A phenylalanine stood on one strand of the site, near a run of arginine, glutamine and leucine at the end of the chain. The target was a DUF5926 domain-containing protein from Frankiales, possibly a single domain of it, and the binder was an 89-residue minibinder.

Target sequence: MTSAYWCRMKERTHLRWVLPEAEDELLDALARLSVDRGLGLGPETRYVGSFRAHGLLVPVWDAPLDREAEAMEEPAVALRARLDEALATDQPLTAEQRRARSGLLSRQLTLN

Starting binder: GPDDLTVTVTLNNMDDYILANVEVKSPSGSTVEADLFVYFEEDDTDNTRTQTATVELDGVTYELTFVFTQEDGSTDAEDIDVTLKIREA

Folding the sequences together gives this model.
């Protein structure tokens, strides 16, 4: 049974959300939500990481391949609200949150 | 020519791969972008992954060959070495 469950999890789509806020503020907020298990986008979704596009942070989730965009609207509104709340806090990050933040960092290289 | 290009790679930690965002910029300021998905298997003794991107910039086609190398078997972007070879196609 474990094998069948594992195979189904491989058939997923990626959901991307371009966030307009400054990267440093977003990294703090995402770190807070990560520790609080608040990064979810609804049932059977999983935060898989973040990348950068044109200087903006783009978190990514996977979801079932057949998940319709309409089904993601309510979870996205809820996540936006949690993100706004996390962005509004000015408390220092805890040690656990700092560790989560480190995992969200990117590394930029100039080659040639 | 190939030596005139500025290539910037941003390595992003994803859950089981590295997402490499590539930007190629010419001296004229023209840019082109590409994404590379780099997977390192857990039991793989080969600690390198080679990926090629073909881009057109200012009417010239270039082939970019990237080699991603794990440091100490790590999949963290901080521990990935990247080398690049560019040729005019």
């Amino acid at each position: 049974m474990t094998s069948a469950y594992w195979c189904r999890m491989k058939e997923r789509t990626h959901l991307r959300w371009v966030l307009p806020e400054a990267e440093d503020e977003l990294l703090d907020a995402l770190a807070r939500l990560s520790v609080d298990r608040g990064l979810g986008l609804g049932p059977e979704t999983r935060y898989v990481g973040s990348f950068r596009a044109h200087g903006l942070l783009v978190p990514v989730w996977d979801a079932p391949l057949d998940r319709e965009a309409e089904a993601m609207e309510e979870p996205a509104v809820a996540l936006r609200a949690r993100l706004d709340e996390a962005l509004a806090t000015d408390q220092p990050l805890t040690a656990e949150q700092r560790r989560a933040r480190s995992g969200l960092l990117s590394r930029q290289l100039t080659l040639n | 020519g190939p030596d005139d290009l500025t290539v910037t790679v941003t390595l992003n930690n994803m859950d089981d791969y590295i997402l490499a965002n590539v930007e190629v910029k010419s001296p004229s300021g023209s840019t082109v972008e590409a994404d590379l998905f780099v997977y390192f298997e857990e039991d793989d003794t080969d600690n390198t992954r080679t990926q090629t991107a073909t881009v057109e910039l200012d009417g010239v086609t270039y082939e970019l060959t990237f080699v991603f190398t794990q440091e100490d078997g790590s999949t963290d972007a901080e521990d990935i070495d990247v080398t690049l070879k560019i040729r005019e196609a």

All structures and binding effects here were computed, and experiments might show something different.

At the start, binder V7, V9 and L11 formed backbone hydrogen bonds with target L111, L109 and R107, pairing like strands in a sheet. Binder N12 and L19 lay against that phenylalanine, F51, while binder M14 and D15 met the target around V48.

## Round 1: A77→I

The A77→I variant was predicted to bind more tightly than the starting design. This binder loop position kept its backbone hydrogen bond to target R107, and isoleucine added packing against S106 and R107. The extra buried surface probably outweighed the loss of binder E78's backbone bond to R107. The mutation was carried forward.

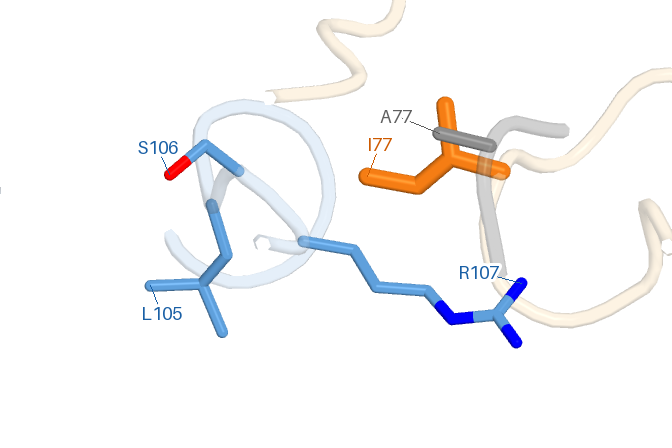
A77→I beside target L105, S106 and R107, with the old side chain gray, the new one orange and target residues blue. Dashes in these pictures mark polar contacts in a single prediction; the discussion ignores those that don't recur across predictions.

## Round 2: T83→E

For T83→E, the predicted change in binding was essentially nil. Neither side chain at this position on the binder's sixth strand held a lasting contact with the target, so the new charge seemingly had no partner. Threonine stayed.

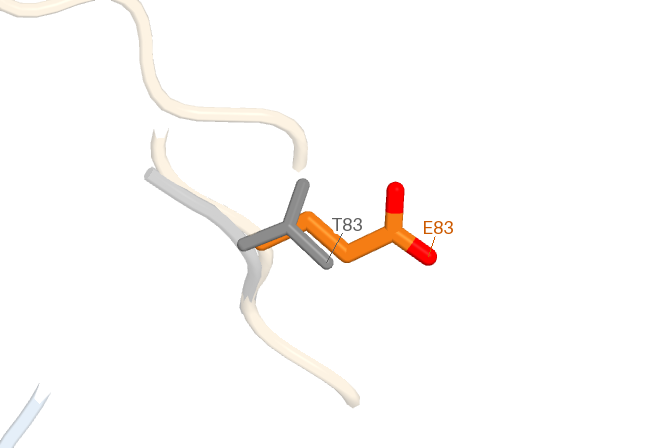
T83→E, with no target residue close enough to draw.

## Round 3: F66→W

With F66→W, the modelled strength of binding shrank sharply. The phenylalanine, on the binder's fifth strand, had rested against target L111. The variant could not be placed reliably, perhaps because the larger indole ring did not fit that space.

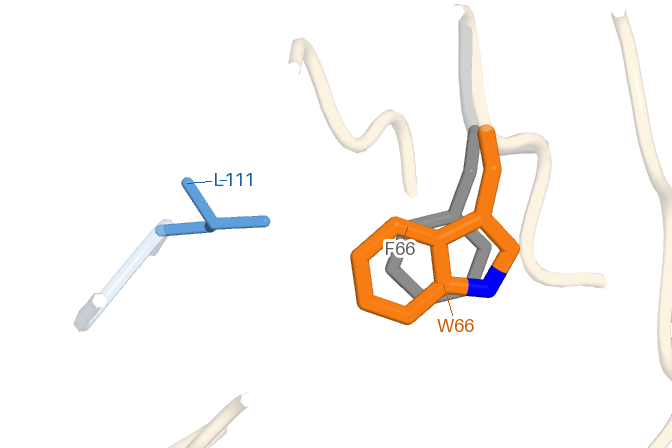
F66→W near target L111, with the variant laid onto the earlier pose.

## Round 4: D35→G

D35→G counted as a heavy loser for predicted binding. The aspartate, on the binder's third strand, had only grazed target R16. Glycine made no lasting contact, and binder N12 lost its hydrogen bond to target R52. Removing an acid near an arginine may have hurt, as may putting flexible glycine in a strand.

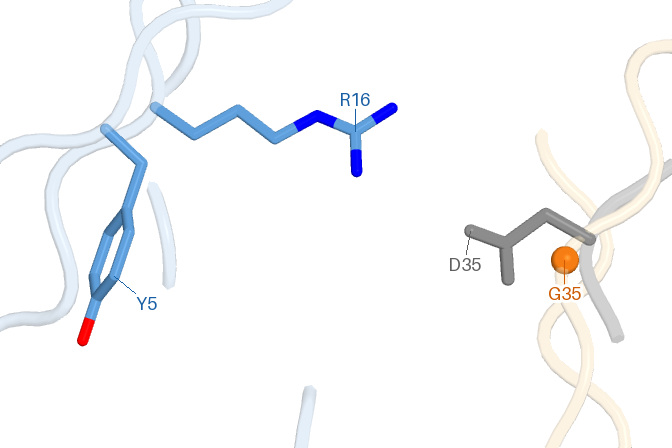
D35→G with target Y5 and R16.

## Round 5: V7→I and N21→M

For this binder, V7→I with N21→M greatly hindered predicted binding. I7 kept its backbone pairing with target L111 and added side-chain contact, while M21 leaned on target F51, which asparagine had only brushed. The pose shifted, however, and binder N12 lost F51 and R52 as binder M14 lost G49. New contacts, including a salt bridge from binder E33 to target R16, apparently did not compensate. Neither mutation could be blamed alone.

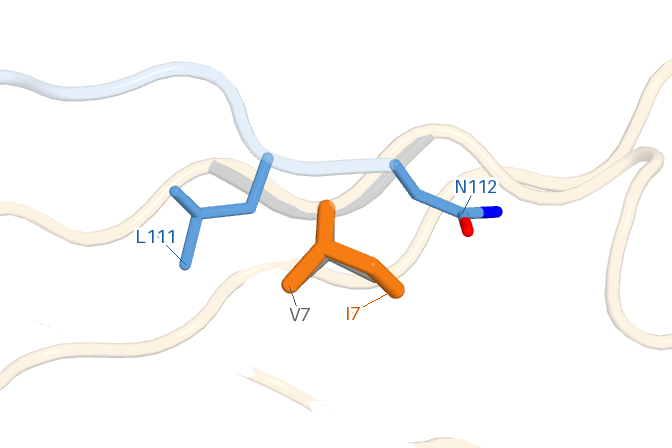
V7→I near target L111 and N112, with the old binder laid onto the new pose.

## Round 6: T10→Q and F66→H

In brief, the prediction for T10→Q with F66→H was much worse. Binder T10 had hydrogen-bonded to target Q108 and binder F66 had touched L111, but no dependable pose emerged for the variant. Polar histidine would be a poor partner for leucine, though the pairing left the cause uncertain.

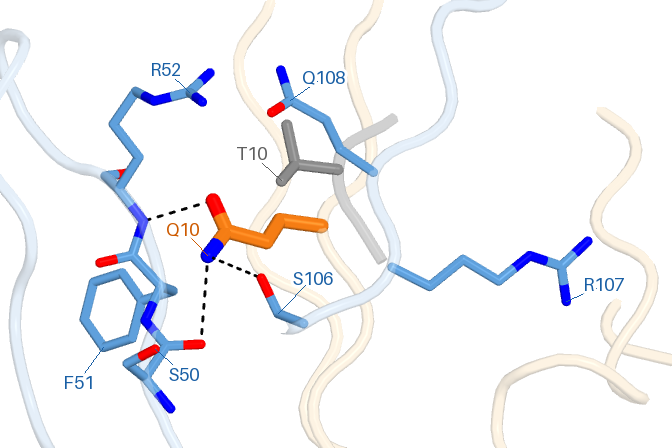
T10→Q among target F51, R52, S106, R107 and Q108.

## Round 7: L11→D and L19→F

The complex with the L11→D and L19→F variant was predicted to be far weaker than with the running best. Binder L11 had paired with and lain against target R107, and binder L19, on the second strand, had met F51. The variant's placement was uncertain. Either a buried charge or an oversized ring could have been responsible.

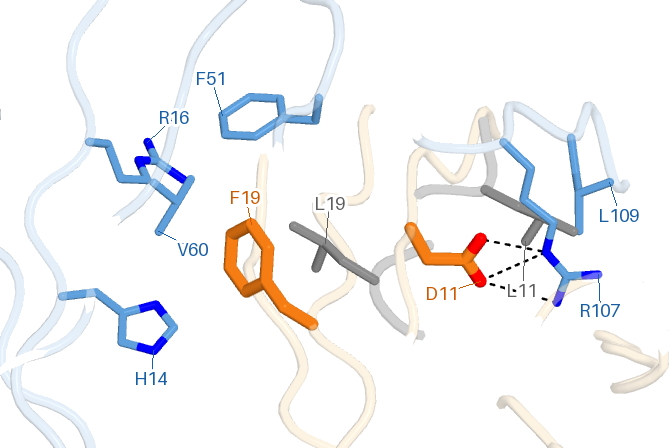
L11→D and L19→F with target R16, F51, V60, R107 and L109.

## Round 8: V9→S

For V9→S, the computed change in binding was a decrease. The backbone pairing with target L109 survived, but binder T8 moved from target Q108 to T110, and binder N12 lost its bond to R52. Small, polar serine probably suited the neighboring target leucines less well than valine, which also favors strands.

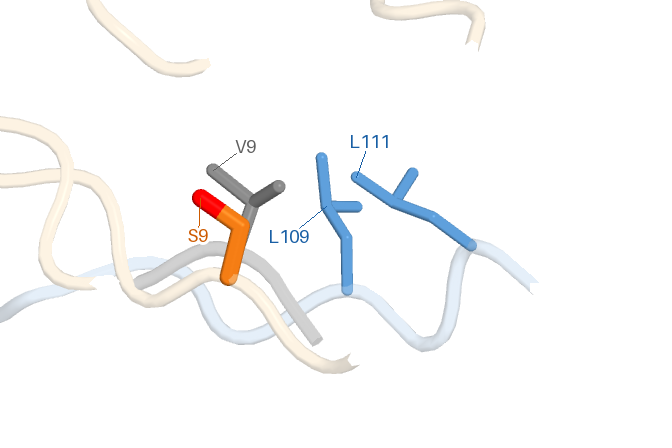
V9→S beside target L109 and L111.

## Round 9: N21→W

With N21→W, predicted binding strength fell steeply. On the binder's second strand, asparagine had just skimmed target F51 and R52, whereas tryptophan pressed against H14, F51 and V60. Binder N12 lost F51 and R52, and binder M14 lost V60. As with methionine in round 5, a larger residue here seemed to displace established contacts.

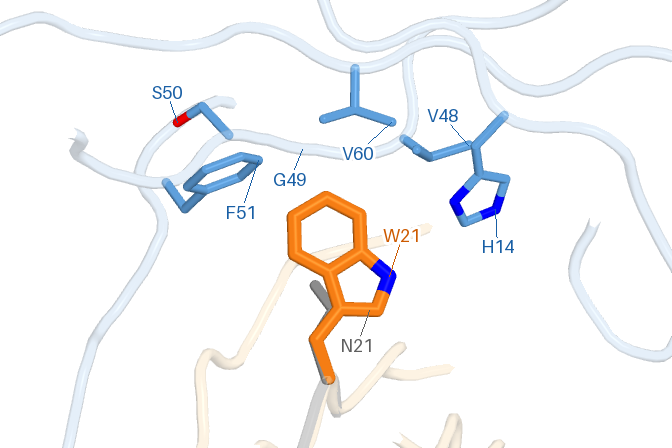
N21→W with target H14, F51 and V60, the old binder laid onto the new pose.

## Round 10: M14→I

M14→I came out a clear loser for predicted binding, by a wide margin. Methionine, on the binder's first strand, had spread across target V48, G49 and V60. Isoleucine gave no trustworthy pose. Although also hydrophobic, it branches near the backbone and probably could not match methionine's flexible reach.

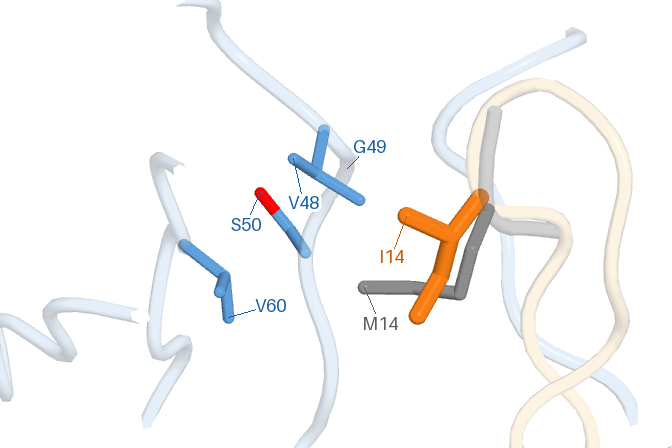
M14→I near target V48, G49 and V60, with the variant laid onto the earlier pose.

## Round 11: Y17→M and I80→W

Together, Y17→M and I80→W hindered modelled binding. Binder position 17 still only grazed target H14, position 80 kept its backbone bond to target R107, and binder M14 gained contact with target S50. These contacts did not explain the decline.

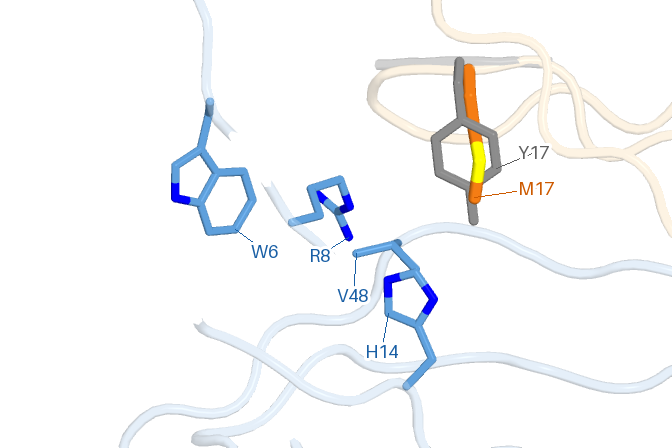
Y17→M with target W6, R8, H14 and V48.

## Round 12: L11→D and N12→S

Summed up, L11→D with N12→S was predicted to be far worse. Both lay on the binder's first strand, where L11 had held target R107 and N12 had engaged F51 and R52. No reliable pose was found. This second setback with aspartate at 11 cast suspicion on it, though it was never tested alone.

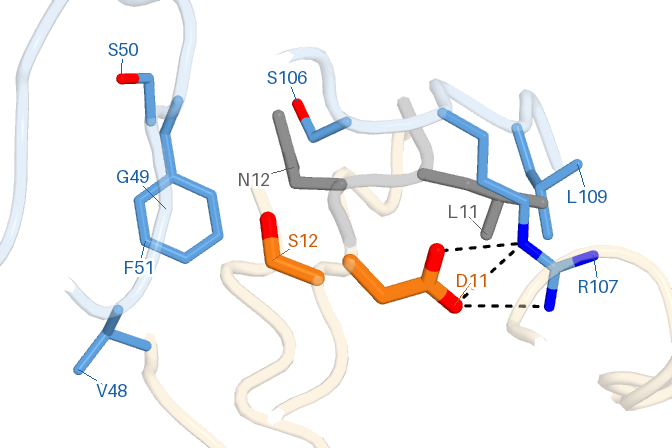
N12→S and L11→D with target F51, S106, R107 and L109.

## Round 13: T10→N and D35→F

The T10→N and D35→F variant was predicted to bind less tightly than the running best. Binder N10 kept the hydrogen bond to target Q108 and also lay against it. F35 met target F51 in place of the aspartate's faint contact with R16, and binder N12 lost its bond to R52. Losing the acid may again have mattered, but the two effects were not separated.

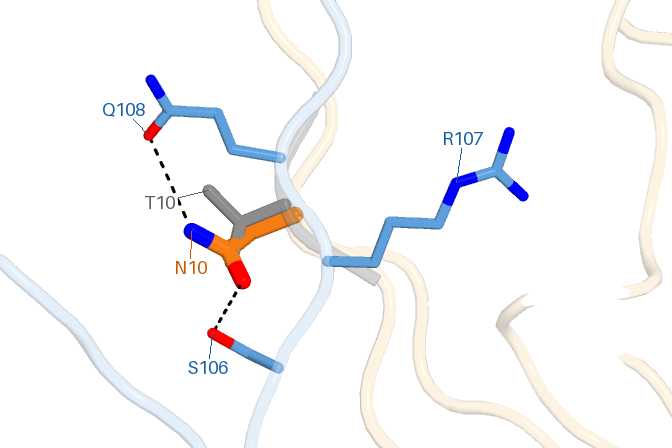
T10→N beside target S106, R107 and Q108.

## Round 14: D16→G

For D16→G, the predicted change in binding was an increase. Neither residue in this binder loop held a lasting target contact, but binder N13 gained a hydrogen bond to the backbone of target G103. Glycine may have eased the turn next to binder M14 and D15. The mutation joined the running best.

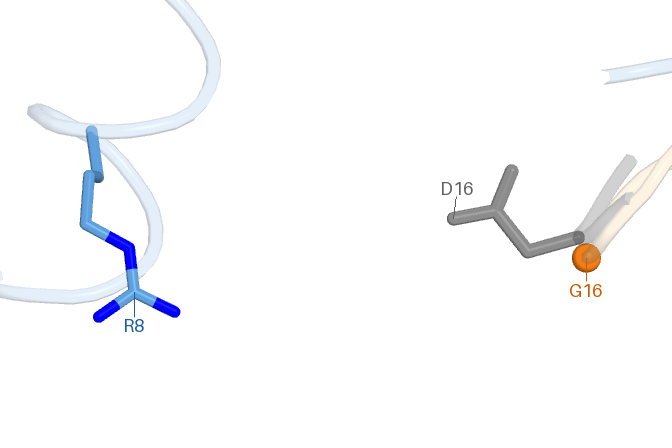
D16→G near target R8.

## Round 15: T10→Q and D35→E

With T10→Q and D35→E, the modelled strength of binding grew. Binder Q10 traded the bond to target Q108 for one to the backbone of R52, and nestled against R52 and S106. E35, one methylene longer than aspartate, formed a salt bridge with target R16. Binder N13 lost its bond to G103. Both mutations were kept, and glutamine's acceptability here pointed to histidine as the likelier problem in round 6.

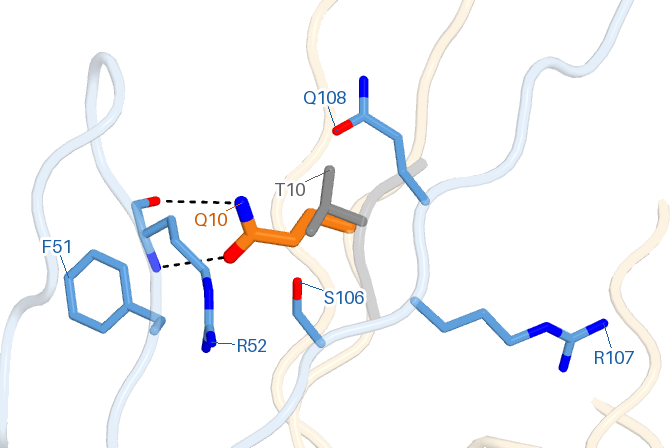
T10→Q with target F51, R52, S106, R107 and Q108.

## Round 16: L19→K

L19→K ranked as a severe loser for predicted binding. Binder L19 had rested on target F51, and the lysine variant could not be positioned with confidence. A positive charge probably suited neither this hydrophobic patch nor nearby target R16.

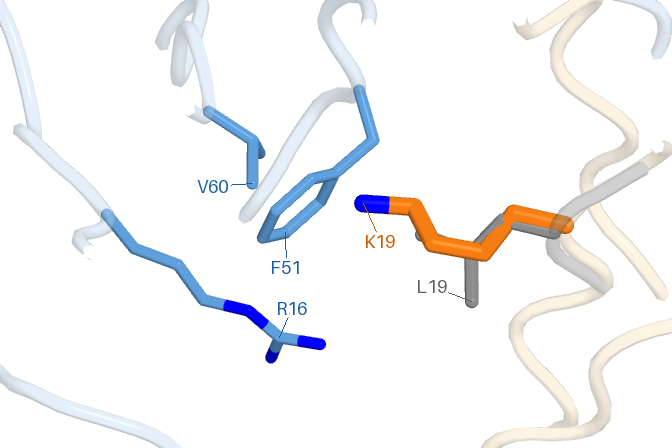
L19→K near target R16, F51 and V60, with the variant laid onto the earlier pose.

## Round 17: Q10→T

For this binder, Q10→T was about neutral in predicted binding. Threonine gave up the contacts with target R52 and S106 and regained the bond to Q108, while binder N12 bonded to R52 again. Since this reversal cost little, D35→E probably supplied most of the gain in round 15. Glutamine stayed.

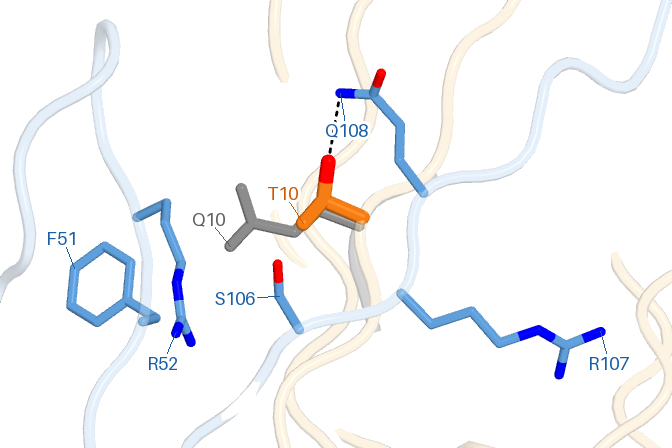
Q10→T among target F51, R52, S106, R107 and Q108.

## Round 18: L5→M and E35→P

In short, L5→M with E35→P was computed to be much worse. In its binder loop, M5 kept the backbone bond to target N112, but P35 lost the salt bridge to R16. Proline also disrupts strands, making it the likelier culprit, although it was not tested alone.

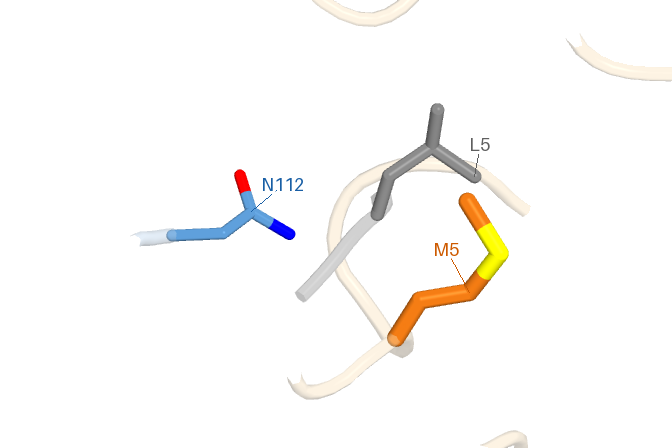
L5→M beside target N112.

## Round 19: I77→Y

The I77→Y variant was predicted to bind less tightly than the running best. Tyrosine kept the contacts with target S106 and R107, reached L105 and hydrogen-bonded to the backbone of S102. Elsewhere some hydrogen bonds appeared, but binder Q10, L11 and Y17 lost their packing against target S106, R107 and H14, respectively. The ring may have gained its reach by unseating the rest of the interface.

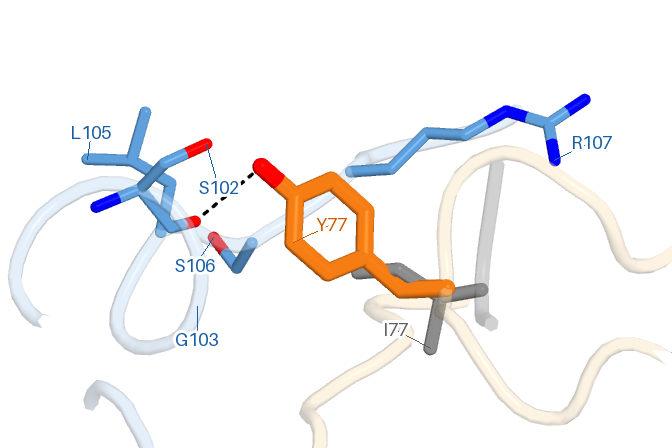
I77→Y with target S102, G103, L105, S106 and R107.

## The final design

The best design was that of round 15, carrying T10→Q, D16→G, D35→E and A77→I. Its predicted binding was far better than the start's, and its interface was modelled with confidence.

Final binder: GPDDLTVTVQLNNMDGYILANVEVKSPSGSTVEAELFVYFEEDDTDNTRTQTATVELDGVTYELTFVFTQEDGSTDIEDIDVTLKIREA

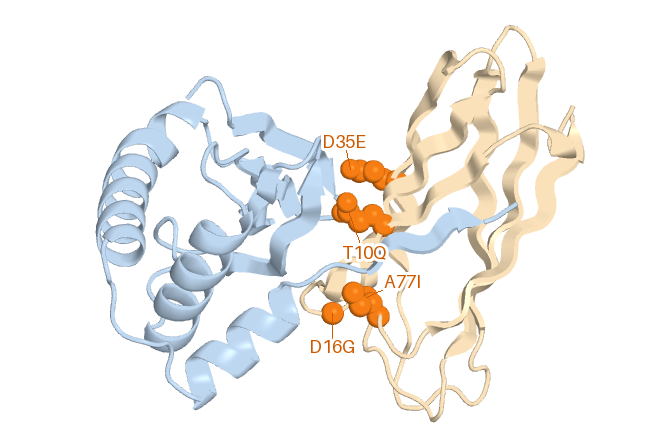
The final complex, with the target pale blue, the binder pale orange and the changed side chains as orange spheres.

The predictions favored a binder whose V7, V9 and L11 paired with the target's last strand, with F66, V82 and L84 covering target L111. On the neighboring patch, they favored flexible methionine at binder position 14 over target V48, G49 and V60, and leucine at 19 against F51. Acids complemented the target's arginines, binder D15 meeting R46 and E35 reaching R16. Isoleucine suited binder position 77 better than alanine or tyrosine, glycine suited the loop at 16, and either glutamine or threonine served at 10.

The predictions disfavored serine at binder position 9, branching at 14, lysine at 19, bulk at 21, loss of the acid at 35 and replacement of F66. Aspartate at 11 was also suspect, though only paired mutations implicated it. Added contacts tended not to help predicted binding when they displaced the packing already in place.